# Nanobody edits against a Thermotogae PPC domain-containing protein

The target was a PPC domain-containing protein from Thermotogae.

Target sequence: MIYREDERILFIRMDDGENFVENLEKVLREAGVTSGVIISGVGMLRDLEIGWFNVEKMVYEKEQISVPHELVSISGNISLLEGNPFPHMHVSHAGPSRALSGGHLFSGIVCNTVELFILKAPLLELKRVASKGFKALE

Starting nanobody, numbered sequentially along the chain: DVQLVESGGGVVQPGGSLRLSCVASGYLSGFSIVGWYRQAPGKEREKVAHIWNSGDTAYADSAKGRFTISRDESKNTVYLQMNSLRPEDTAAYYCRALHVERRRLYWGQGTLVTVSS

Predicted complex (target, then binder):
């Protein structure tokens, strides 16, 4: 894994076999990104854990996907959760059939590579608070 | 244990200057970002300025052009130079820093700044 930044942008390249979410959280701490927006992310992920929030039960329903999928898009934001940088991310992804799927990203392993660009927004002071079975941005 | 200790607060006339210090126990380089915050009586705590390990800075609009944040690695200290002080700058000033390895935000206990006319 490598990362580079200027005053506004954080670029991250992750390598095959790296834990996507854990490495992202580590870079966010090392770079001091306490608030921000995920601009783009492309690459491949395997061993995905994807969720859908069931509003009747007020819980996430999770699915495990072991085969490699193309990371077609990623949207998300960076905020503080219990004093740490926390990425809230939704992804779209496609497997061998090219069928598009997606949801809330809980975990994944980098397959081949992932390339990520983040806009730093330090003055927004975004934080997460517990609300109704999920953690709302404030 | 990790501690942040502020000093340099006091009473000053409008138009005056103060320099606040935030001393980190251990190494300052263990924190990726250090910020100054303030809280006036009856108000919410608000951001003033931030400095990263890179030396890059960010300022709230209320601080731009009057306040300067800086760091001195040899003294494990982050400074806030406050110039052209106004009564509206009266507040308790707090240092906050994100520790990389400890995965935790730390706050100092604060130092009081009073700008009296």
């Amino acid at each position: 894994m490598i990362y580079r930044e200027d005053e506004r942008i954080l670029f991250i390249r992750m390598d095959d076999g790296e834990n996507f979410v854990e490495n992202l959280e580590k870079v966010l701490r090392e770079a001091g990104v306490t608030s921000g927006v995920i601009i783009s992310g492309v690459g491949m992920l395997r061993d995905l854990e994807i969720g859908w929030f069931n509003v009747e039960k007020m819980v996430y329903e999770k699915e495990q996907i072991s085969v490699p999928h193309e990371l077609v898009s990623i949207s998300g934001n960076i905020s503080l959760l219990e004093g740490n940088p926390f990425p809230h991310m939704h992804v779209s992804h496609a497997g061998p059939s090219r069928a598009l799927s997606g949801g809330h990203l809980f975990s994944g392993i980098v397959c081949n590579t992932v390339e990520l660009f983040i806009l730093k927004a330090p003055l927004l002071e975004l934080k997460r608070v517990a609300s109704k079975g999920f953690k709302a941005l404030e | 244990d990790v501690q942040l200790v502020e000093s340099g607060g006091g009473v000053v006339q409008p138009g005056g200057s103060l320099r606040l210090s935030c001393v980190a126990s251990g190494y300052l380089s263990g924190f990726s970002i250090v910020g100054w915050y303030r809280q006036a009586p009856g108000k919410e705590r608000e951001k003033v300025a931030h400095i990263w390990n890179s030396g890059d800075t960010a300022y709230a609009d209320s601080a731009k052009g009057r306040f300067t944040i800086s760091r001195d690695e040899s003294k494990n200290t982050v400074y806030l130079q406050m110039n052209s002080l106004r009564p509206e700058d009266t507040a308790a000033y707090y240092c906050r820093a994100l520790h990389v390895e400890r995965r935790r935000l730390y706050w100092g206990q604060g130092t009081l700044v009073t700008v009296s006319s």

All structures and binding effects described here were computed, not measured.

## 1. G30D and S32G

This pair of CDR1 edits was predicted to weaken binding greatly. Binder S32 had hydrogen-bonded to the backbone of target R29 and rested against target E30, while binder G30 had no steady contact. Glycine removed the serine hydroxyl, and aspartate added a charge near an acidic target residue. The mutant could not be placed reliably, and neither edit could be blamed individually.

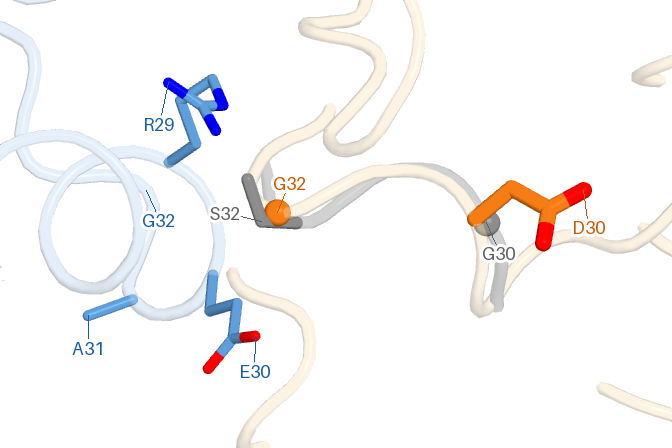
Binder edits S32G and G30D beside target R29, E30, A31 and G32, with old side chains gray, new ones orange and target residues blue. The close-ups each come from a single predicted structure, whose polar contacts are dashed; the text counts only contacts that most of the models share.

## 2. Y59F and V100A

The predicted effect of Y59F with V100A was strongly negative. Binder Y59 in CDR2 had only grazed target L123, whereas V100 in CDR3 lay against target E30. Shortening the valine may have removed useful packing, although the mutant's binding mode was too uncertain to show this.

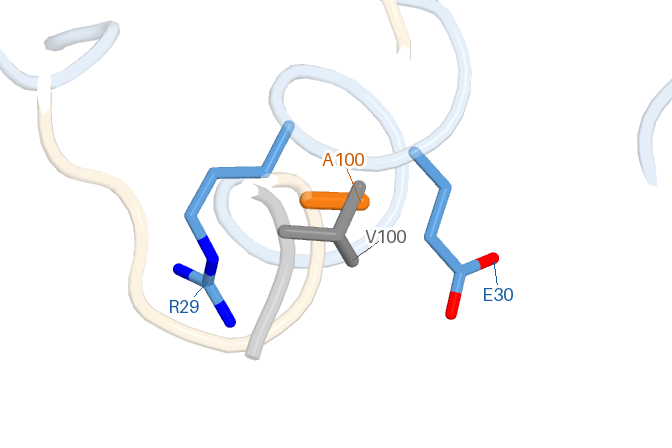
Binder V100A, overlaid on the earlier pose, with target R29 and E30.

## 3. H50K, V100I and L105V

Predicted affinity decreased sharply with H50K, V100I and L105V, and no dependable complex emerged. Binder H50 in CDR2 had brushed target P122, L123 and E125. In CDR3, V100 met target E30 and L105 covered target L80 and G83. Although both CDR3 edits preserved hydrophobicity, they changed side-chain reach, and the shorter valine may have fallen short of target L80.

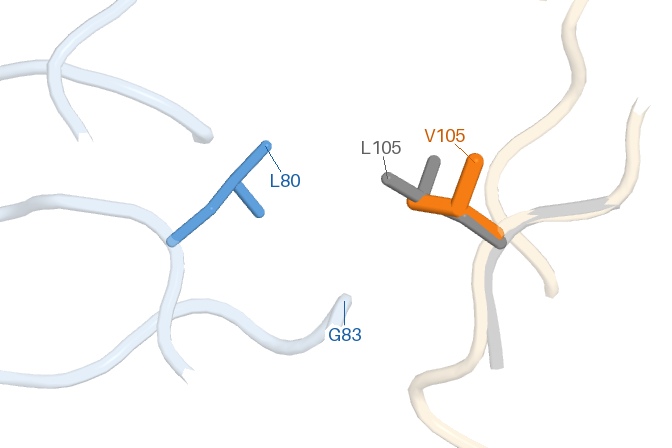
Binder L105V, superimposed on the earlier pose, near target L80 and G83.

## 4. I33Q, R103K and L105F

Together, I33Q, R103K and L105F were predicted to destabilize the complex severely. Binder I33 in CDR1 had sat against target G32. Binder R103 lay along the like-charged target R29, with a backbone hydrogen bond to target N84. Lysine kept that charge, glutamine made position 33 polar, and phenylalanine brought a rigid ring to target L80 and G83. The ring may have fitted poorly, but the model was too uncertain to separate the edits.

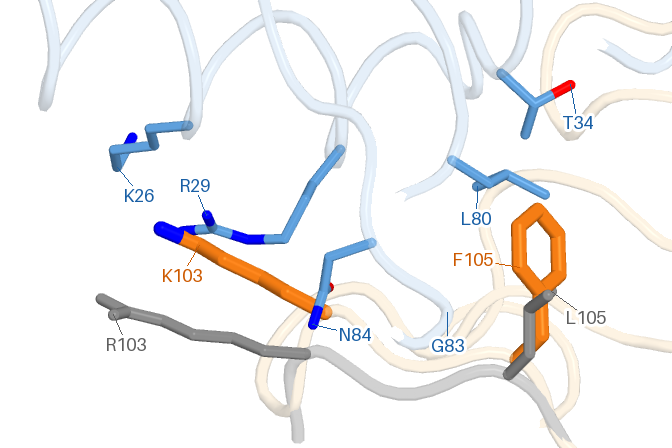
Binder R103K and L105F, laid onto the earlier pose, among target K26, R29, T34, L80, G83 and N84.

## 5. H99S

The H99S mutant was predicted to bind more weakly, and its placement became uncertain. Binder H99 had no persistent target contact, so the contacts did not explain the result. An indirect effect on CDR3 shape was possible, since its neighbors L98 and V100 both touched the target.

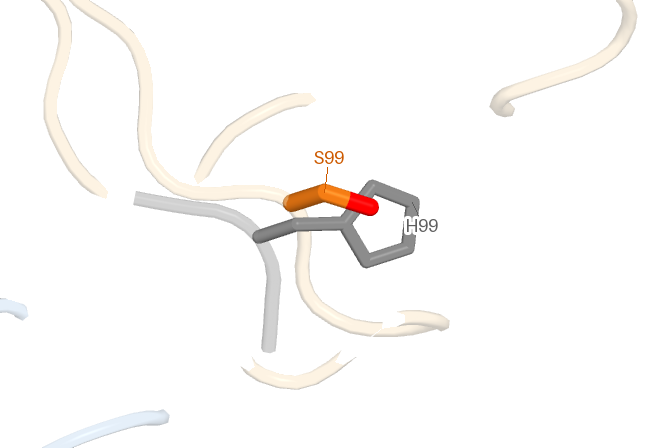
Binder H99S, overlaid on the earlier pose, with no target residue close enough to draw.

## 6. W52Y

W52Y alone caused a large decrease in predicted affinity. This CDR2 tryptophan had hydrogen-bonded to the backbone of target A31 and G32 and made close contact with target G32 and P122. Tyrosine is also aromatic, but its shape and projecting hydroxyl may have suited that surface poorly. No trustworthy new contacts could be assigned.

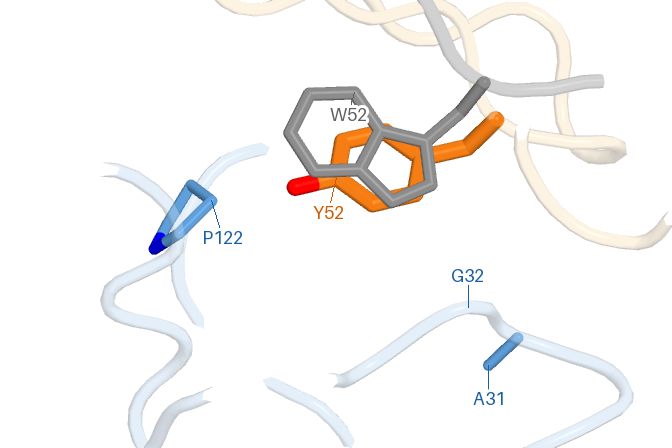
Binder W52Y next to target A31, G32 and P122.

## 7. R96Y

With R96Y, the nanobody was predicted to bind far more weakly and had no well-defined position on the target. Binder R96, at the base of CDR3, had formed a salt bridge with target E125. Neutral tyrosine could not supply that charge pairing, which was a likely cause of the loss.

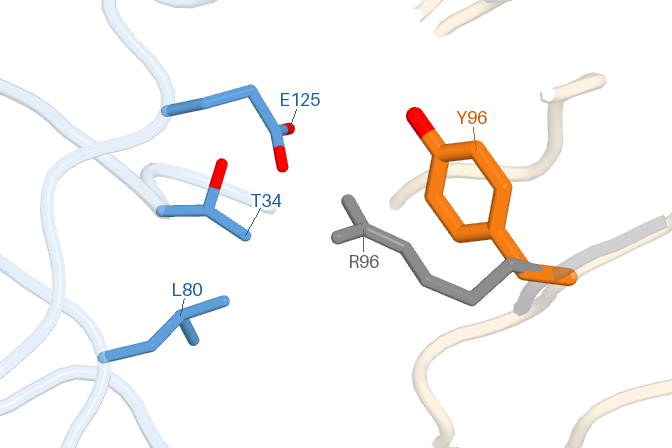
Binder R96Y, placed on the earlier pose, with target T34, L80 and E125.

## 8. L98I

L98I had a strongly negative predicted effect. Binder L98 in CDR3 had nestled against target P85, and the mutant no longer docked convincingly. Isoleucine has the same size as leucine but branches closer to the backbone, which suggested that shape mattered here as well as hydrophobicity.

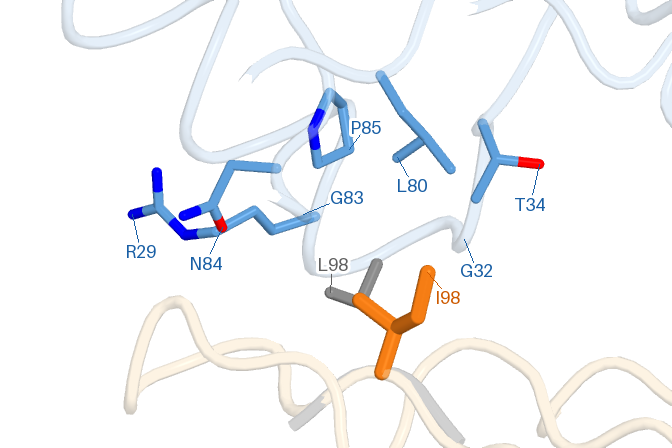
Binder L98I, overlaid on the earlier pose, amid target R29, G32, T34, L80, G83, N84 and P85.

## 9. I33Q, W52E and R104K

The combination of I33Q, W52E and R104K was predicted to destabilize the complex greatly. Binder I33 and W52 had both leaned on target G32, while R104 in CDR3 only skimmed target G83 and N84. Glutamate at position 52 could have been costly, because a charged group gains little from glycine and proline surfaces. With an unresolved binding mode and several edits, this remained an inference.

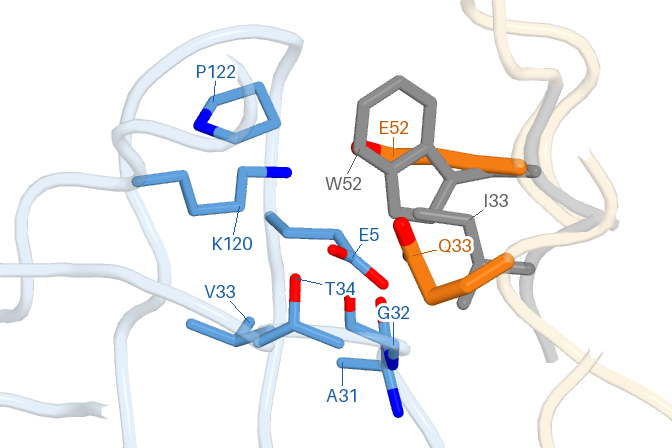
Binder W52E and I33Q, laid onto the earlier pose, with target E5, A31, G32, V33, T34, K120 and P122.

## 10. S32V, W52S and D56H

Predicted affinity fell steeply with S32V, W52S and D56H, leaving no credible placement. Valine added branched bulk where binder S32 had met target R29 and E30. Serine at position 52 offered little nonpolar surface to target G32 and P122. Either change might have hurt, as might histidine at CDR2 position 56, on the interface rim near target D6 and E7.

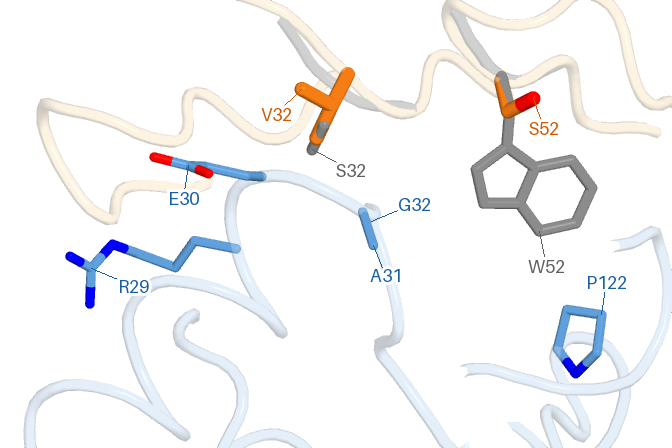
Binder S32V and W52S, superimposed on the earlier pose, beside target R29, E30, A31, G32 and P122.

## 11. D56S

The D56S mutant was predicted to bind more tightly and became the best design so far. Binder D56 had been in marginal contact with target D6 and E7, both acidic like itself. Serine made no lasting contact, so the benefit probably came from relieving charge repulsion. The gain came even though framework residue Y37 of the binder lost its packing against target E125.

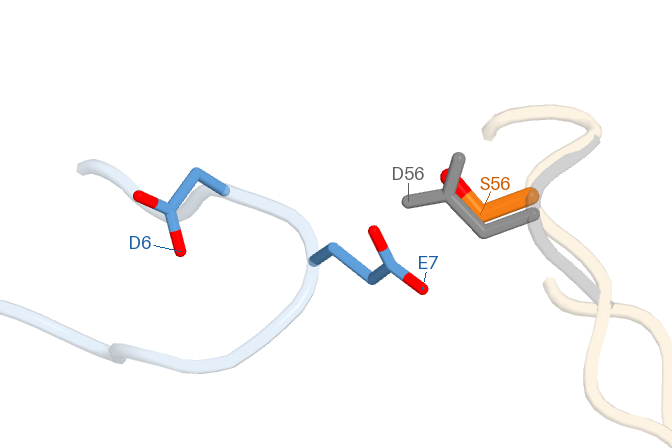
Binder D56S near target D6 and E7.

## 12. W52L and R103K

Adding W52L and R103K to the D56S design had a strongly positive predicted effect, and both were carried forward. Binder L52 gave up the tryptophan's hydrogen bonds and only lightly touched target A31 and G32. Binder K103 behaved as the arginine had, lying along target R29 and keeping the backbone hydrogen bond to target N84.

Elsewhere, binder H50 settled onto target P122 and binder Y37 regained its packing on target E125, while framework K47 lost its packing on target L123. The compact leucine may have let this face sit more snugly, but its contribution was not isolated.

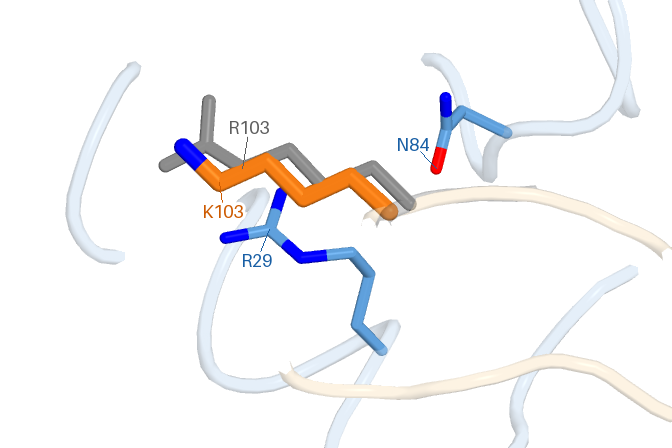
Binder R103K with target R29 and N84.

## 13. H50F, R104P and L105D

Relative to mutant 12, the H50F, R104P and L105D mutant was predicted to bind much more weakly, with no reliable orientation. Phenylalanine altered the ring resting on target P122. Proline constrained the CDR3 backbone beside target G83 and N84, and aspartate put a charge where binder L105 had covered target G83. Any of these could have disturbed the fit.

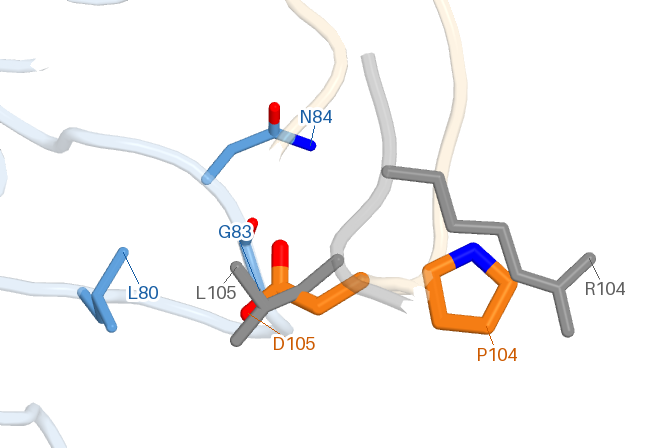
Binder L105D and R104P, overlaid on the earlier pose, near target L80, G83 and N84.

## 14. S32G and R96K

S32G with R96K markedly decreased predicted affinity, and the modelled complex was uncertain. Glycine removed the serine side chain that had faced target R29 and E30. Lysine preserved the charge at binder position 96, but may have lacked the reach and forked geometry with which arginine paired with target E125. The two effects could not be separated.

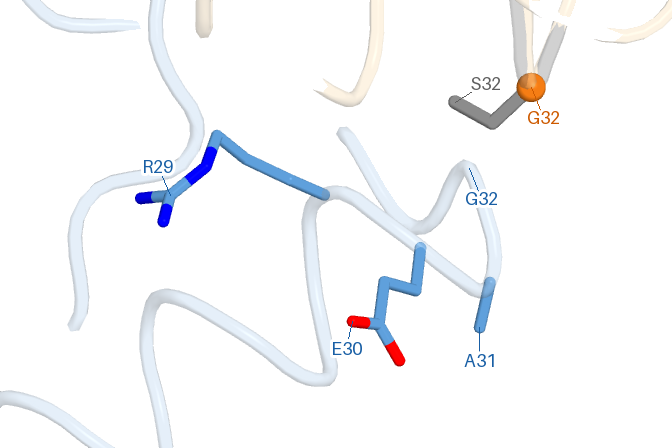
Binder S32G, laid onto the earlier pose, beside target R29, E30, A31 and G32.

## 15. R102E and K103R

The predicted effect of R102E and K103R was large and negative. Binder R102 in CDR3 had no steady target partner, and K103R restored the starting residue, which had made the same contacts with target R29 and N84. The contacts therefore gave no clear explanation, and the mutant could not be positioned with confidence. Charge reversal near target E22 and E25 was one possibility.

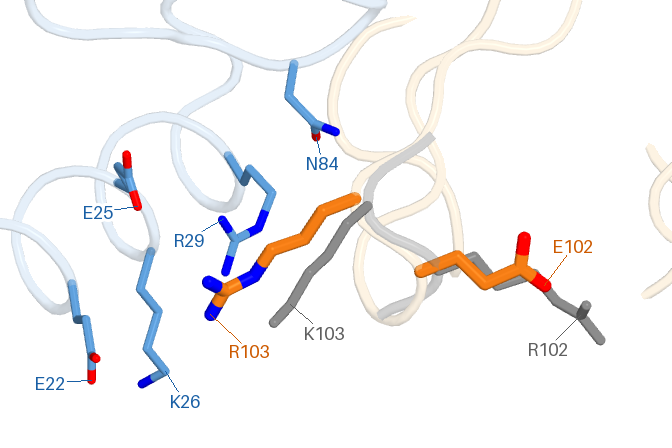
Binder K103R and R102E, placed on the earlier pose, with target E22, E25, K26, R29 and N84.

## 16. I33S and K103N

I33S and K103N were predicted to destabilize the complex substantially, and no clear binding mode remained. Both shortened a contacting side chain: binder I33 had reached target G32, and K103 had run alongside target R29. Asparagine removed a like-charge pairing, but any benefit may have been outweighed by lost reach at either position.

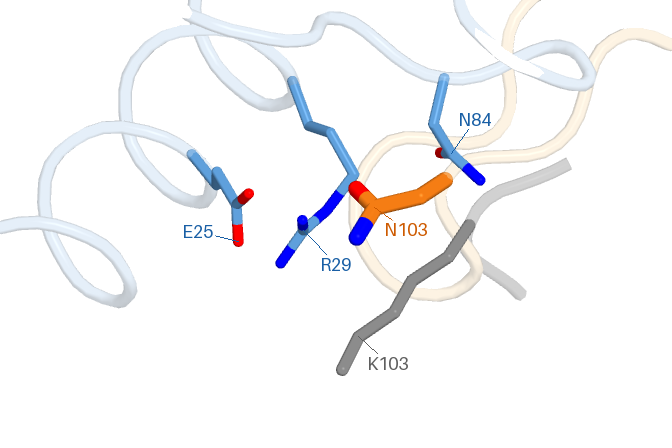
Binder K103N, overlaid on the earlier pose, near target E25, R29 and N84.

## 17. S32G, I33Q and N53R

Predicted affinity increased with S32G, I33Q and N53R, making this mutant the best design so far. Binder G32 lost the serine's hydrogen bond and only skimmed target R29 through G32. Binder Q33 exchanged nonpolar packing for a hydrogen bond to the backbone of target G32. In CDR2, where N53 had no steady contact, R53 brought a complementary charge just within reach of target E30.

Binder L52 now lay against target G32. Binder V100 gained a backbone hydrogen bond with target R29, and L105 formed a backbone-to-backbone bond with target G83, while K103 lost its bond to target N84. S32G and I33Q had each appeared in much weaker mutants, so their effects seemed to depend on the surrounding sequence. No single edit could be credited.

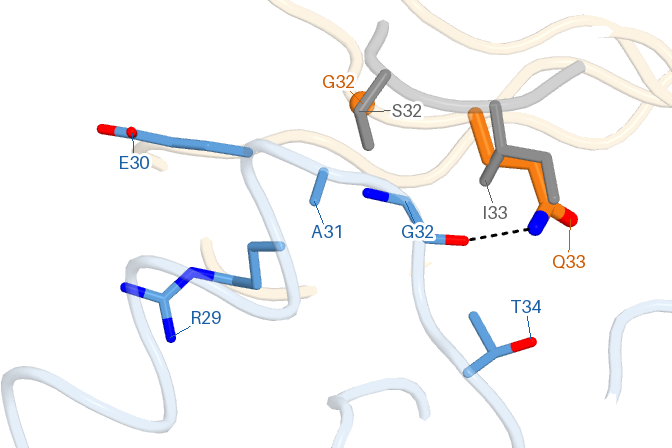
Binder S32G and I33Q with target R29, E30, A31, G32 and T34.

## 18. V100L, R104E and L105V

Compared with mutant 17, the V100L, R104E and L105V mutant was predicted to bind far more weakly and could not be docked reliably. Binder V100 and L105 had each combined side-chain packing with a backbone hydrogen bond, at target R29 and E30 and at target L80 and G83, respectively. Resizing them may have displaced CDR3, although the charge reversal at position 104, beside target G83, could also have contributed.

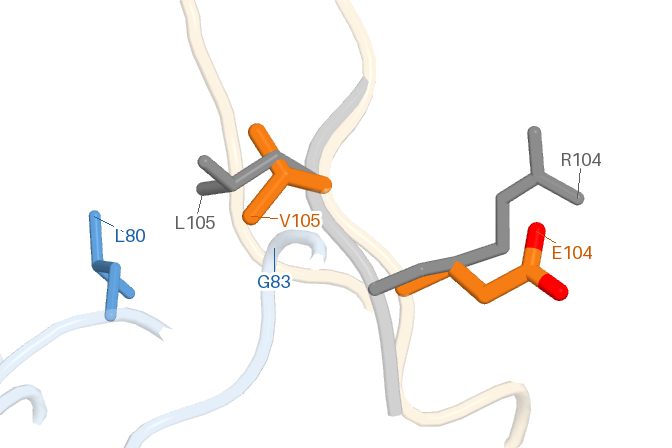
Binder L105V and R104E, superimposed on the earlier pose, near target L80 and G83.

## The resulting design

Mutant 17 was the best overall, carrying S32G, I33Q, W52L, N53R, D56S and R103K. It was predicted to bind much more tightly than the starting nanobody, with a confidently modelled interface.

Final sequence: DVQLVESGGGVVQPGGSLRLSCVASGYLSGFGQVGWYRQAPGKEREKVAHILRSGSTAYADSAKGRFTISRDESKNTVYLQMNSLRPEDTAAYYCRALHVERKRLYWGQGTLVTVSS

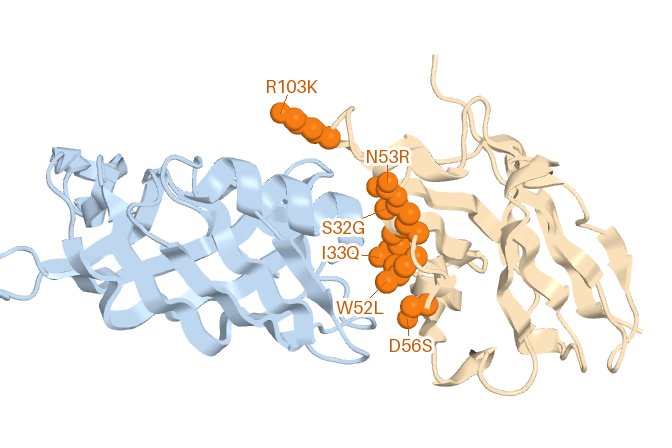
The whole final complex, with the target pale blue, the binder pale orange and side chains that differ from the start as orange spheres.

## What the predictions favored

Target E125 was best served by positive and polar partners. Binder R96 and framework K47 formed salt bridges with it in the final model, and framework Y37 added a hydrogen bond and packing. Both mutants that replaced R96 fared poorly, including the one with lysine.

In CDR3, the predictions favored precisely shaped aliphatic side chains: L98 against target R29 and P85, V100 against target E30, and L105 against target L80 and G83. Every mutant altering these lost predicted affinity, though only L98I was tested alone. They also favored keeping H99 and a long side chain at position 103, where lysine lay along target R29 despite the shared charge.

Around target G32 and P122, the preferred set was binder Q33 for a backbone hydrogen bond and L52 and H50 for packing, accompanied by G32 and R53 on the binder. At the rim, neutral serine at position 56 was preferred to aspartate facing target D6 and E7. The changes to avoid were tyrosine at position 52 or 96, isoleucine at 98 and, less certainly because they came with other edits, acidic or very small residues at 52 and new acidic residues in CDR3.